# A minibinder on the sheet face of holo-[acyl-carrier-protein] synthase

The binder covered a face of the target built mainly from β-strands, with loops and stretches of helix around its edge. The target was holo-[acyl-carrier-protein] synthase from an unclassified Candidatus Bipolaricaulota organism, possibly one domain of the full protein.

Target sequence: MGHYKGGKAADCPLSRIGVDLVEVKRIHELLERYGDRFLQRFFSPAEVSYALAVPSPLREERLAARFAAKEAFIKALGKTVPLREVQVLKGERGAPSLEFRGKRYPVSLSHTRDLAVAVVLIPPGRSA

The starting binder had 63 residues and three helices. Its second and third helices lay against the strands, and the loop after helix 1 ran along one side of the site.

Starting binder: MDEEIREILKKLAKKAVADGNGATVEDLTPEQQKKFVEYVMSSSKEGNPEFIKELLKLIKEAA

A model of the two together, with the target as the first chain:
């Protein structure tokens, strides 16, 4: 029997988990079509600098991973927010962290040449 | 990797493939969610989360 009485994230006593995947070729296509508009709409200046520090195709792989993390966060959050405000940062020893409006959330991400995946956690009792 | 974690990853991979671009944990039991959260939190501190690489592999296999 479930103890969950319905409602949305505000009533859930459990962590929310978002998982997302992004094809690297989709990032390439968006960059090709929209250029800087794509970058400025969806990424912070720090994230853009991180991606542009390397050539293609690694650049697109970095962007795909960050985009997957942002989408995973939105799915875990249960509402849409501006994606450039959802920032993936490097923590100590290079481990990534996700920050939104002054709060940090656990994130794990990985990618191949073709695909990026991210997992984001929103611990219980945390509002965004 | 613990077998319970691998089972959770398989569920997440199937949801990610089915949705094309994302899953949430609606299909995980409360016990599975707790187990997964604890695992991810400990793995993130290490900075080398092998589970995400396995998840990517499982997603490719399910696709």
């Amino acid at each position: 029997m479930g103890h969950y009485k319905g409602g949305k994230a505000a009533d859930c006593p459990l962590s929310r988990i978002g998982v997302d995947l992004v094809e690297v070729k989709r990032i390439h296509e968006l960059l090709e079509r929209y250029g800087d508009r794509f970058l400025q709409r969806f990424f912070s200046p720090a994230e853009v600098s991180y991606a542009l520090a390397v050539p293609s195709p690694l650049r697109e792989e970095r962007l795909a991973a960050r985009f997957a993390a942002k989408e995973a966060f939105i799915k875990a959050l249960g509402k849409t927010v501006p994606l450039r405000e959802v920032q993936v940062l490097k923590g100590e020893r290079g481990a990534p962290s996700l920050e939104f409006r002054g709060k940090r959330y656990p994130v794990s991400l990985s990618h191949t040449r073709d695909l990026a995946v991210a997992v984001v956690l929103i611990p219980p009792g945390r509002s965004a | 990797m613990d077998e319970e974690i691998r089972e959770i990853l398989k569920k997440l991979a199937k949801k990610a493939v089915a949705d094309g671009n994302g899953a949430t944990v609606e299909d995980l039991t409360p016990e599975q969610q707790k187990k997964f959260v604890e695992y991810v939190m400990s793995s993130s501190k290490e900075g080398n989360p092998e589970f995400i690489k396995e998840l990517l592999k499982l997603i490719k296999e399910a696709a």

All structures and outcomes here were computed, and no statement about binding was tested by experiment. Each trial applied one or more swaps to the best design so far, called the reference, and was compared with it.

## Helix 3 and the C-terminal tail

Trial 1 made the swap A63R at the binder's last residue, where alanine had no lasting contact with the target. The change was expected to help, and it entered the reference. Arg63 formed a salt bridge with target Glu23 and lay against target Leu115, while binder Asn21 gained a backbone hydrogen bond with target Leu21. Arginine probably suited this edge because it offered both a long hydrocarbon stem and a positive tip.

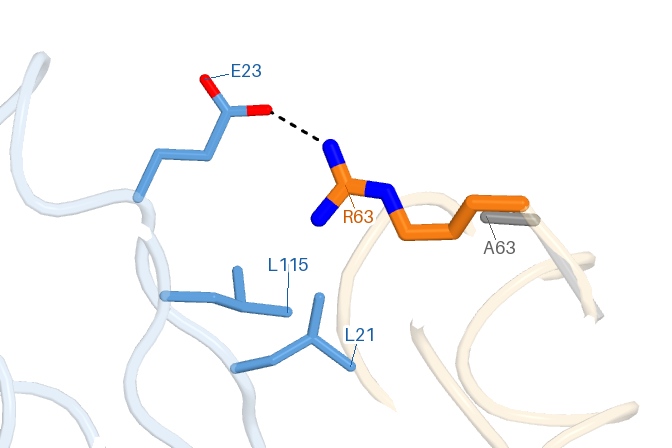
A63R with target Leu21, Glu23 and Leu115, showing the old side chain in gray, the new one in orange and target residues in blue. Dashes in these pictures mark polar contacts in a single prediction; the discussion ignores those that don't recur across predictions.

Trial 2 combined F51L+R63Y. Binder Phe51 had rested on target Ser108 and Val119, and Arg63 had paired with target Glu23. By the model, this variant was far less likely to bind. It could not be placed reliably on the target, so its contacts were unknown. Losing an aromatic ring, a positive charge or both could have been responsible.

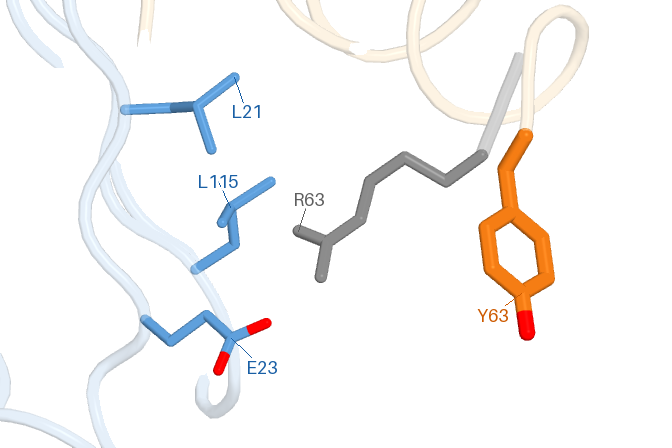
R63Y with target Leu21, Glu23 and Leu115.

Trial 3 tested I52S. Binder Ile52 sat across neighboring strands, touching target Ser108, Leu109, Ser110, Val117 and Val119. The swap was expected to hurt. Ser52 reached only Ser110, and binder Val40 lost target Leu121. A small polar side chain probably could not cover the surface that isoleucine had buried.

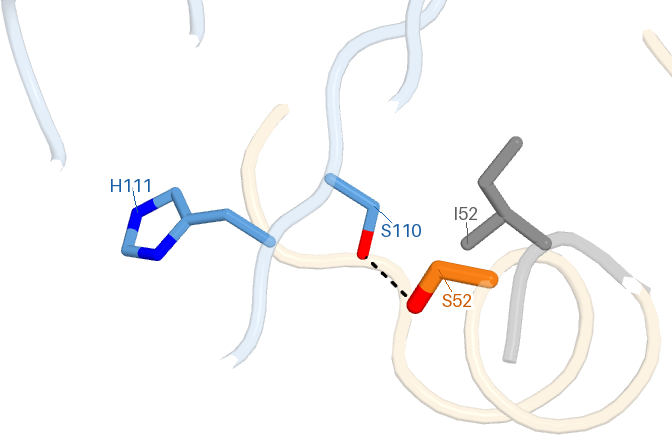
I52S with target Ser110 and His111, the old binder laid onto the new pose.

In trial 4, F51P replaced the ring that lay on target Ser108 and Val119. The model rated the design less likely to bind. Pro51 made no persistent contact, and binder Asn21, Val40 and Leu55 lost packing too. Besides removing the ring, proline may have disturbed helix 3, since it lacks a backbone amide hydrogen.

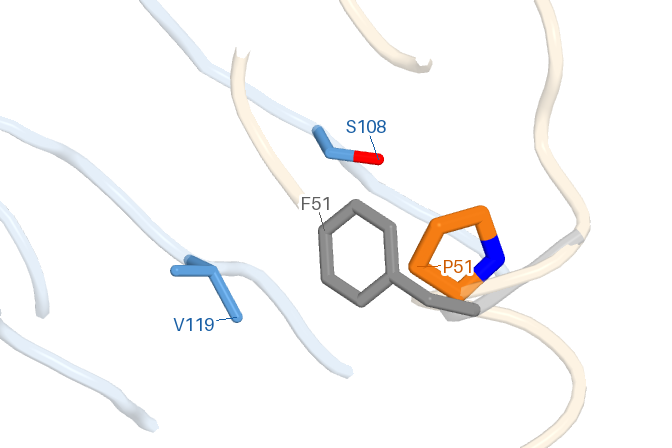
F51P with target Ser108 and Val119.

Trial 5 introduced L55V where the binder's leucine met target Val117. This was expected to hurt badly, and no dependable arrangement of the complex emerged. Valine is shorter than leucine and less comfortable in a helix, either of which may have mattered, but there were no contacts to explain the size of the drop.

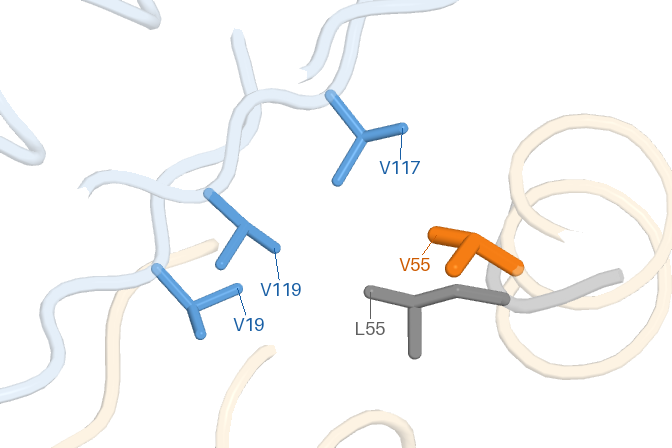
L55V with target Val19, Val117 and Val119, the variant laid onto the earlier design's pose.

Trial 6 joined T24L+F51L+L55F. Binder Thr24 had grazed target Ile17 and Lys75, Phe51 had covered Ser108 and Val119, and Leu55 had met Val117. Together the swaps made binding less likely, by the model. Leu24 remained peripheral, and Phe55 spread over target Val19, Val117 and Val119, but Leu51 fell out of contact. The ring at 55 may not have compensated for the one removed from 51, though no swap was isolated.

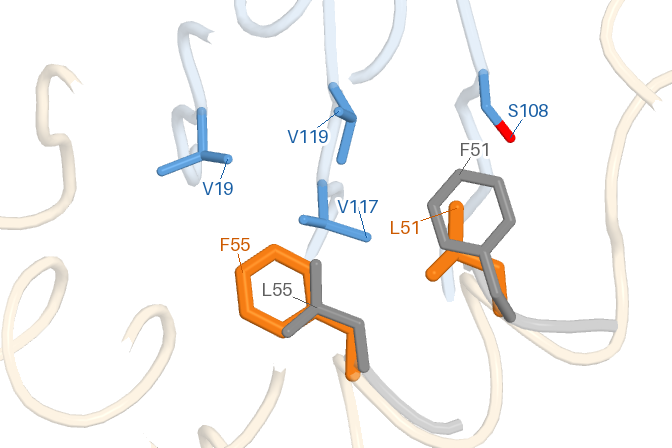
L55F and F51L with target Val19, Ser108, Val117 and Val119.

Trial 7 was L56R, at a binder leucine lying against target Ser110, His111, Leu115 and Val117. Arginine here was expected to hurt. It touched target Thr112, Leu115 and Val117, but left Ser110 and His111 and found no salt bridge. This uncharged patch probably offered little in return for partly burying a charge.

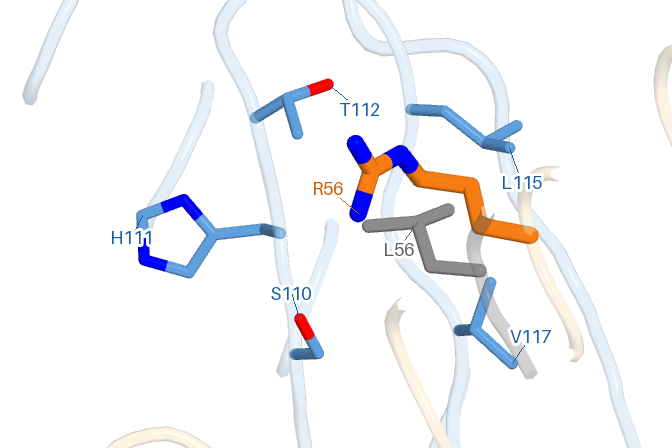
L56R with target Ser110, His111, Thr112, Leu115 and Val117.

Trial 8, I52G, removed the binder side chain that spanned target Ser108 to Ser110, Val117 and Val119. The result was less likely to bind, by the model. Gly52 only brushed Ser110 and Val117, and binder Lys60 lost its salt bridge with target Asp114. Like serine, glycine probably left the space unfilled, and it may also have loosened the helix.

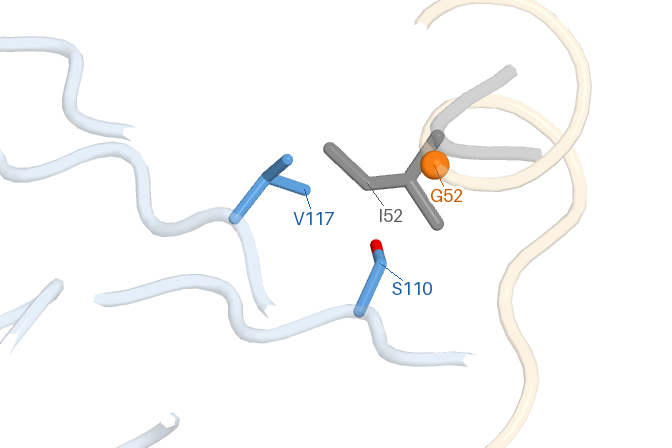
I52G with target Ser110 and Val117, the old binder laid onto the new pose.

## Helices 2 and 3 across the strands

Trial 9 made S44I in helix 2, where the binder's serine had only skimmed target Ala95. The swap was expected to help and was carried forward. Ile44 settled against target Pro106, Val107 and Ser108, and binder Lys60 gained contact with target Thr112 and Leu115. The larger nonpolar side chain apparently covered a largely hydrophobic patch beyond serine's reach.

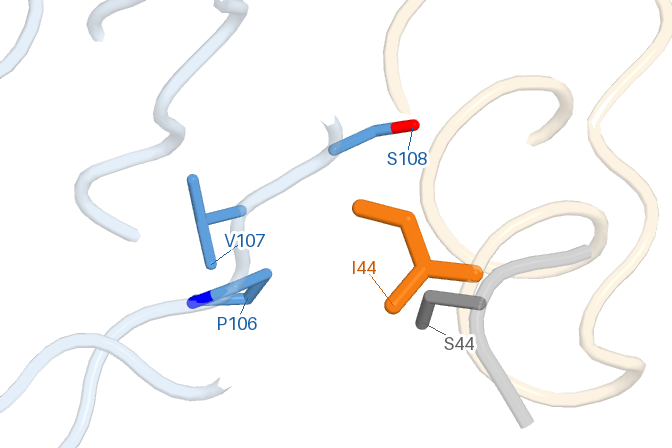
S44I with target Pro106, Val107 and Ser108.

Trial 10 combined V37L+I52L+L55F. Binder Val37 had touched target Ser15 and Ile17, Ile52 had covered Ser108 to Ser110 and Val117 to Val119, and Leu55 had met Val117. By the model, binding became far less likely. Leu37 traded Ile17 for Leu121, Leu52 missed Ala118 and Val119, and Phe55 added Val19. The binder's loop also lost backbone hydrogen bonds to target Val19 and Leu21. All the swaps were nonpolar, so shape was the likelier problem, but the blame could not be divided.

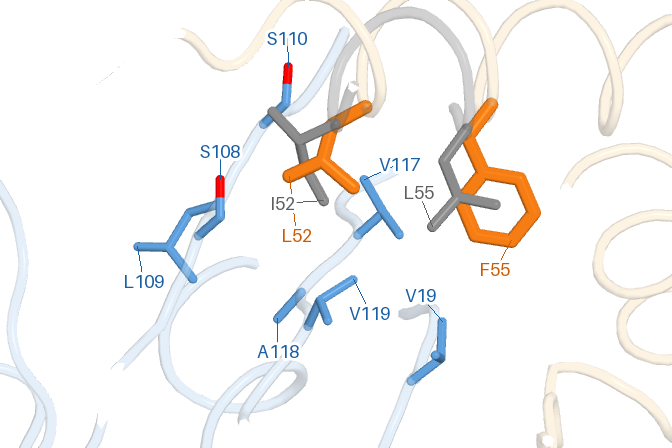
I52L and L55F with target Val19, Ser108 to Ser110 and Val117 to Val119.

Trial 11 applied I52S to the reference that now carried Ile44, with binder Ile52 still bridging target Ser108 to Ser110 and Val117 to Val119. It was expected to hurt severely. Ser52 donated or accepted a hydrogen bond at Ser108 and touched Ser110, while binder Lys60 lost its salt bridge. The new polar contact seemed a poor exchange for the lost hydrophobic cover.

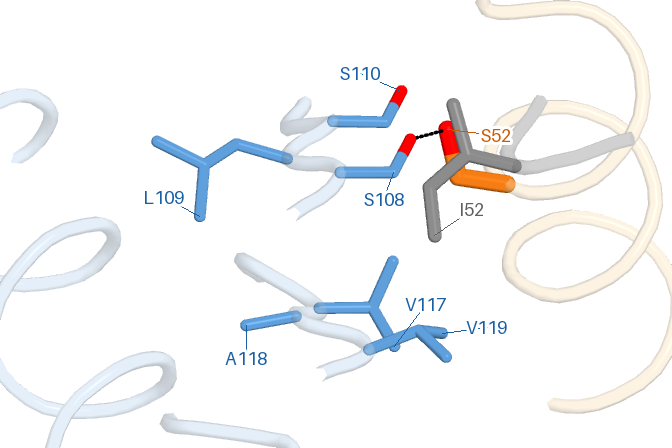
I52S with target Ser108 to Ser110 and Val117 to Val119.

Trial 12 brought together V37Y+P49T+A62L. Binder Val37 had lain on target Ser15 and Ile17, whereas Pro49 and Ala62 had no regular partners on the target. The model judged this design more likely to bind, and all three swaps joined the reference. Tyr37 reached target Ile17, Leu121, Ile122 and Pro124 and hydrogen-bonded to the Ile122 backbone. Thr49 and Leu62 stayed off the interface. Tyrosine was the plausible contributor, although the other swaps could have acted through helix 3.

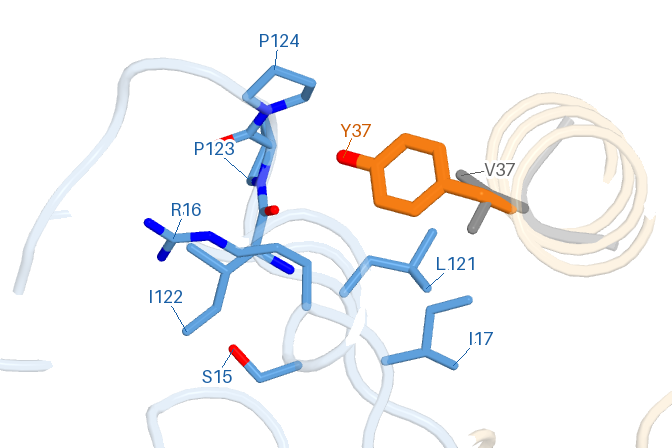
V37Y with target Ser15 to Ile17 and Leu121 to Pro124.

Trial 13 paired Q33M+L56N. Binder Gln33 had lightly touched target Pro13, Leu14 and Ile17, while Leu56 had covered Ser110 to Thr112, Leu115 and Val117. The pair was expected to hurt greatly. Met33 leaned on Ile17. Asn56 hydrogen-bonded to Ser110 and kept Val117, but gave up His111, Thr112 and Leu115. That lost packing was a likely cause, though methionine's share was unknown.

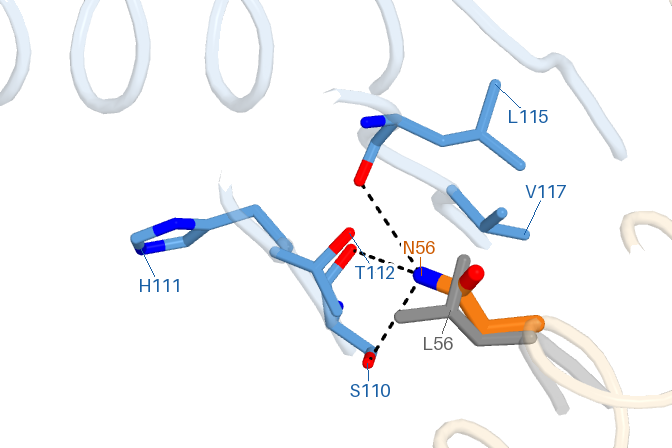
L56N with target Ser110, His111, Thr112, Leu115 and Val117.

Trial 14 returned to I52S, now alongside binder Tyr37. The isoleucine had again covered target Ser108 to Ser110 and Val117 to Val119. The variant was much less likely to bind, by the model. Ser52 was left with just a hydrogen bond to Ser108, suggesting that the gains elsewhere had not made this central packing dispensable.

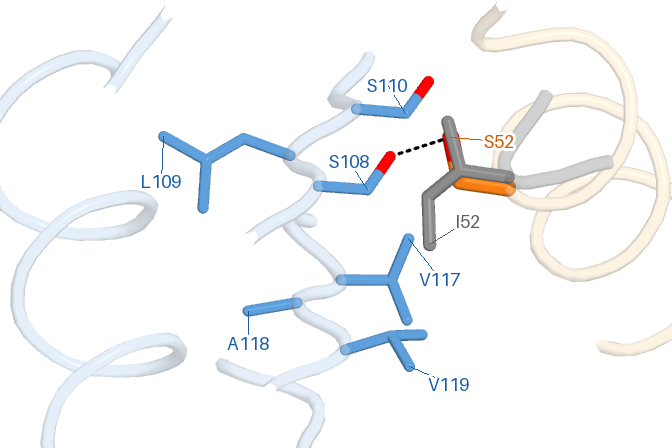
I52S with target Ser108 to Ser110 and Val117 to Val119.

Trial 15 tested L12I+L56F. Leu12, in the binder's first helix, had grazed target Val19, and Leu56 had lain over Ser110 to Thr112, Leu115 and Val117. The combination was expected to hurt. Ile12 engaged Val19 more fully and Phe56 kept leucine's partners, but binder Leu55 lost target Val117. The bulkier ring may have nudged helix 3 out of position.

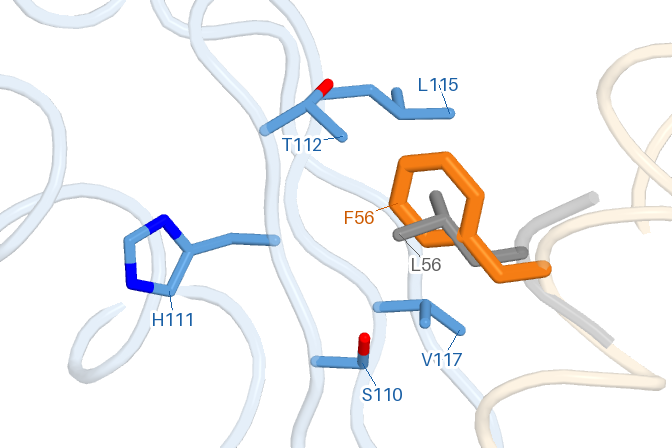
L56F with target Ser110, His111, Thr112, Leu115 and Val117.

Trial 16 made L56F alone, replacing the same leucine over target Ser110 to Thr112, Leu115 and Val117. By the model, it was far less likely to bind. Phe56 lost Ser110 but kept the rest, a small change that did not explain so large a drop. The site seemed to prefer leucine's shape, and L12I may have softened the penalty in trial 15.

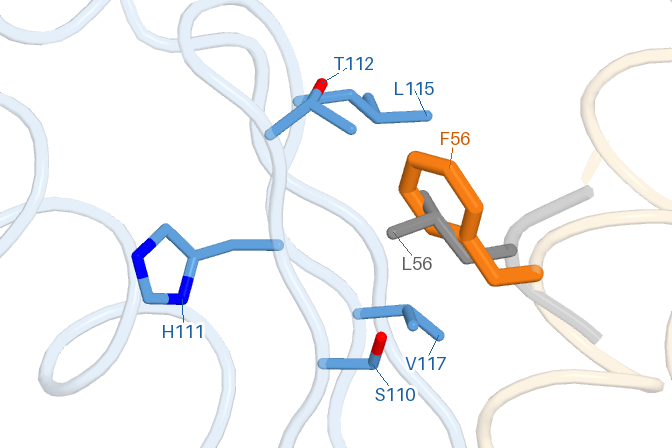
L56F on its own, with target Ser110, His111, Thr112, Leu115 and Val117.

Trial 17, I44S, restored serine where binder Ile44 touched target Pro106, Val107 and Ser108. The reversal was expected to hurt considerably. Ser44 made only glancing contact with target Ala95 and Val107. Read with trial 9, this supported the idea that nonpolar bulk at position 44 helped hold helix 2 to the sheet.

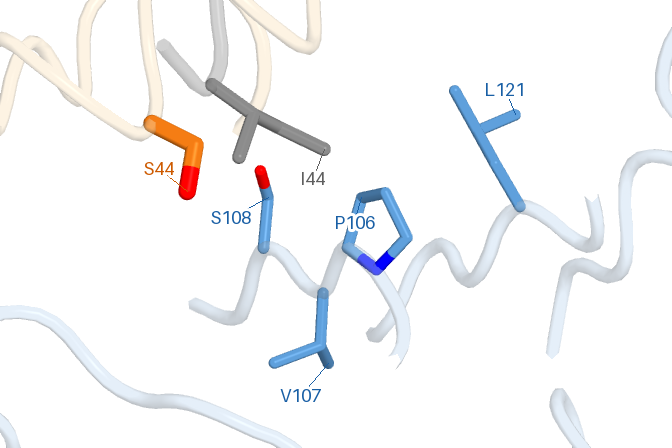
I44S with target Pro106, Val107, Ser108 and Leu121.

## The binder's loop and the surface around target Leu121

Trial 18 combined A23I+V40S. Binder Ala23 had shared a backbone hydrogen bond with target Val19, and Val40 had rested on target Leu121. The pair was expected to help, and both swaps passed into the reference. Ile23 lay along target Val19, Asp20 and Leu21, with a backbone hydrogen bond to Lys75, although the loop's backbone bonds to Val19 and Leu21 disappeared. Ser40 made little contact, but binder Phe36 gained target Val119 and Ile44 gained Leu121. Better loop packing, room for helix 2 to settle, or both could have accounted for the gain.

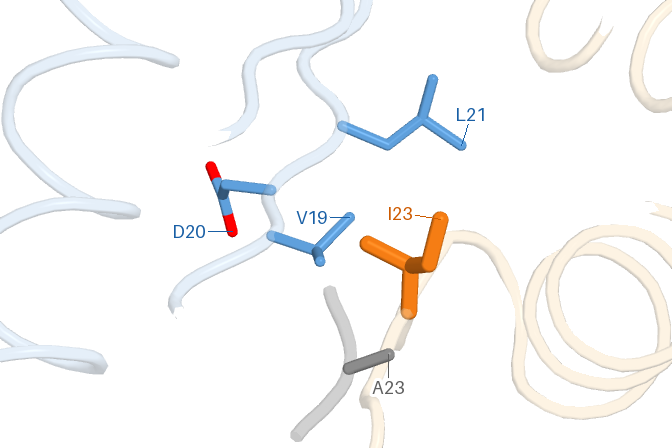
A23I with target Val19, Asp20 and Leu21.

Trial 19 made Y37W+F51L+L55V. Binder Tyr37 had touched target Arg16, Ile17 and Leu121 and bonded to the Ile122 backbone. Phe51 had covered target Ser108 and Val119, and Leu55 had met Val117. The model found the variant less likely to bind. Trp37 spread over target Ser15, Ile17, Leu121, Pro123 and Pro124 without the hydrogen bond, Leu51 lost contact, and Val55 scarcely reached Val117. Any of these losses could have contributed.

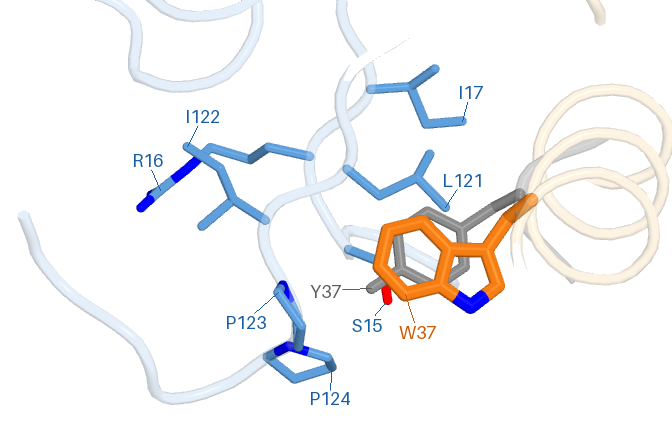
Y37W with target Ser15 to Ile17 and Leu121 to Pro124.

## What the target wants from a binder

The best design came from trial 18 and carried A23I+V37Y+V40S+S44I+P49T+A62L+A63R. Its interface was predicted with confidence, and by the model it was far more likely to bind than the starting design.

Final binder: MDEEIREILKKLAKKAVADGNGITVEDLTPEQQKKFYEYSMSSIKEGNTEFIKELLKLIKELR

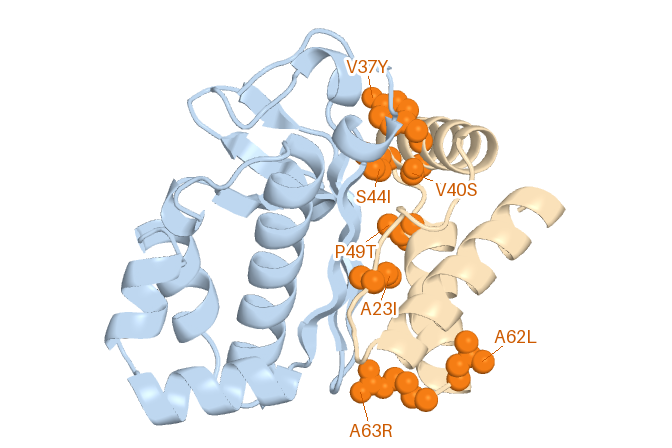
The whole final complex, with the target in pale blue, the binder in pale orange and side chains that differ from the start as orange spheres.

The predictions favored closely fitted nonpolar side chains from helix 3 over the target's strands. Binder Ile52 covered Ser108 to Ser110 and Val117 to Val119, with Phe51 on Ser108 and Val119, Leu55 on Val117, and Leu56 toward His111 and Leu115. No design that altered any of these binder positions improved on its reference.

Around that core, the predictions favored isoleucine at binder position 44 for target Pro106 and Val107, and arginine at 63 for target Glu23. Tyrosine at 37, offering a ring and a hydrogen bond near target Leu121 and Ile122, and isoleucine at 23, along target Val19 to Leu21, also looked suitable, though each arrived with other swaps.

The changes to avoid, by the model, were serine or glycine at binder position 52, serine at 44, proline at 51, valine at 55, and arginine or phenylalanine at 56. Designs that traded central packing for new hydrogen bonds fared poorly, and added charge was expected to help only at the edge, where an opposite charge lay within reach.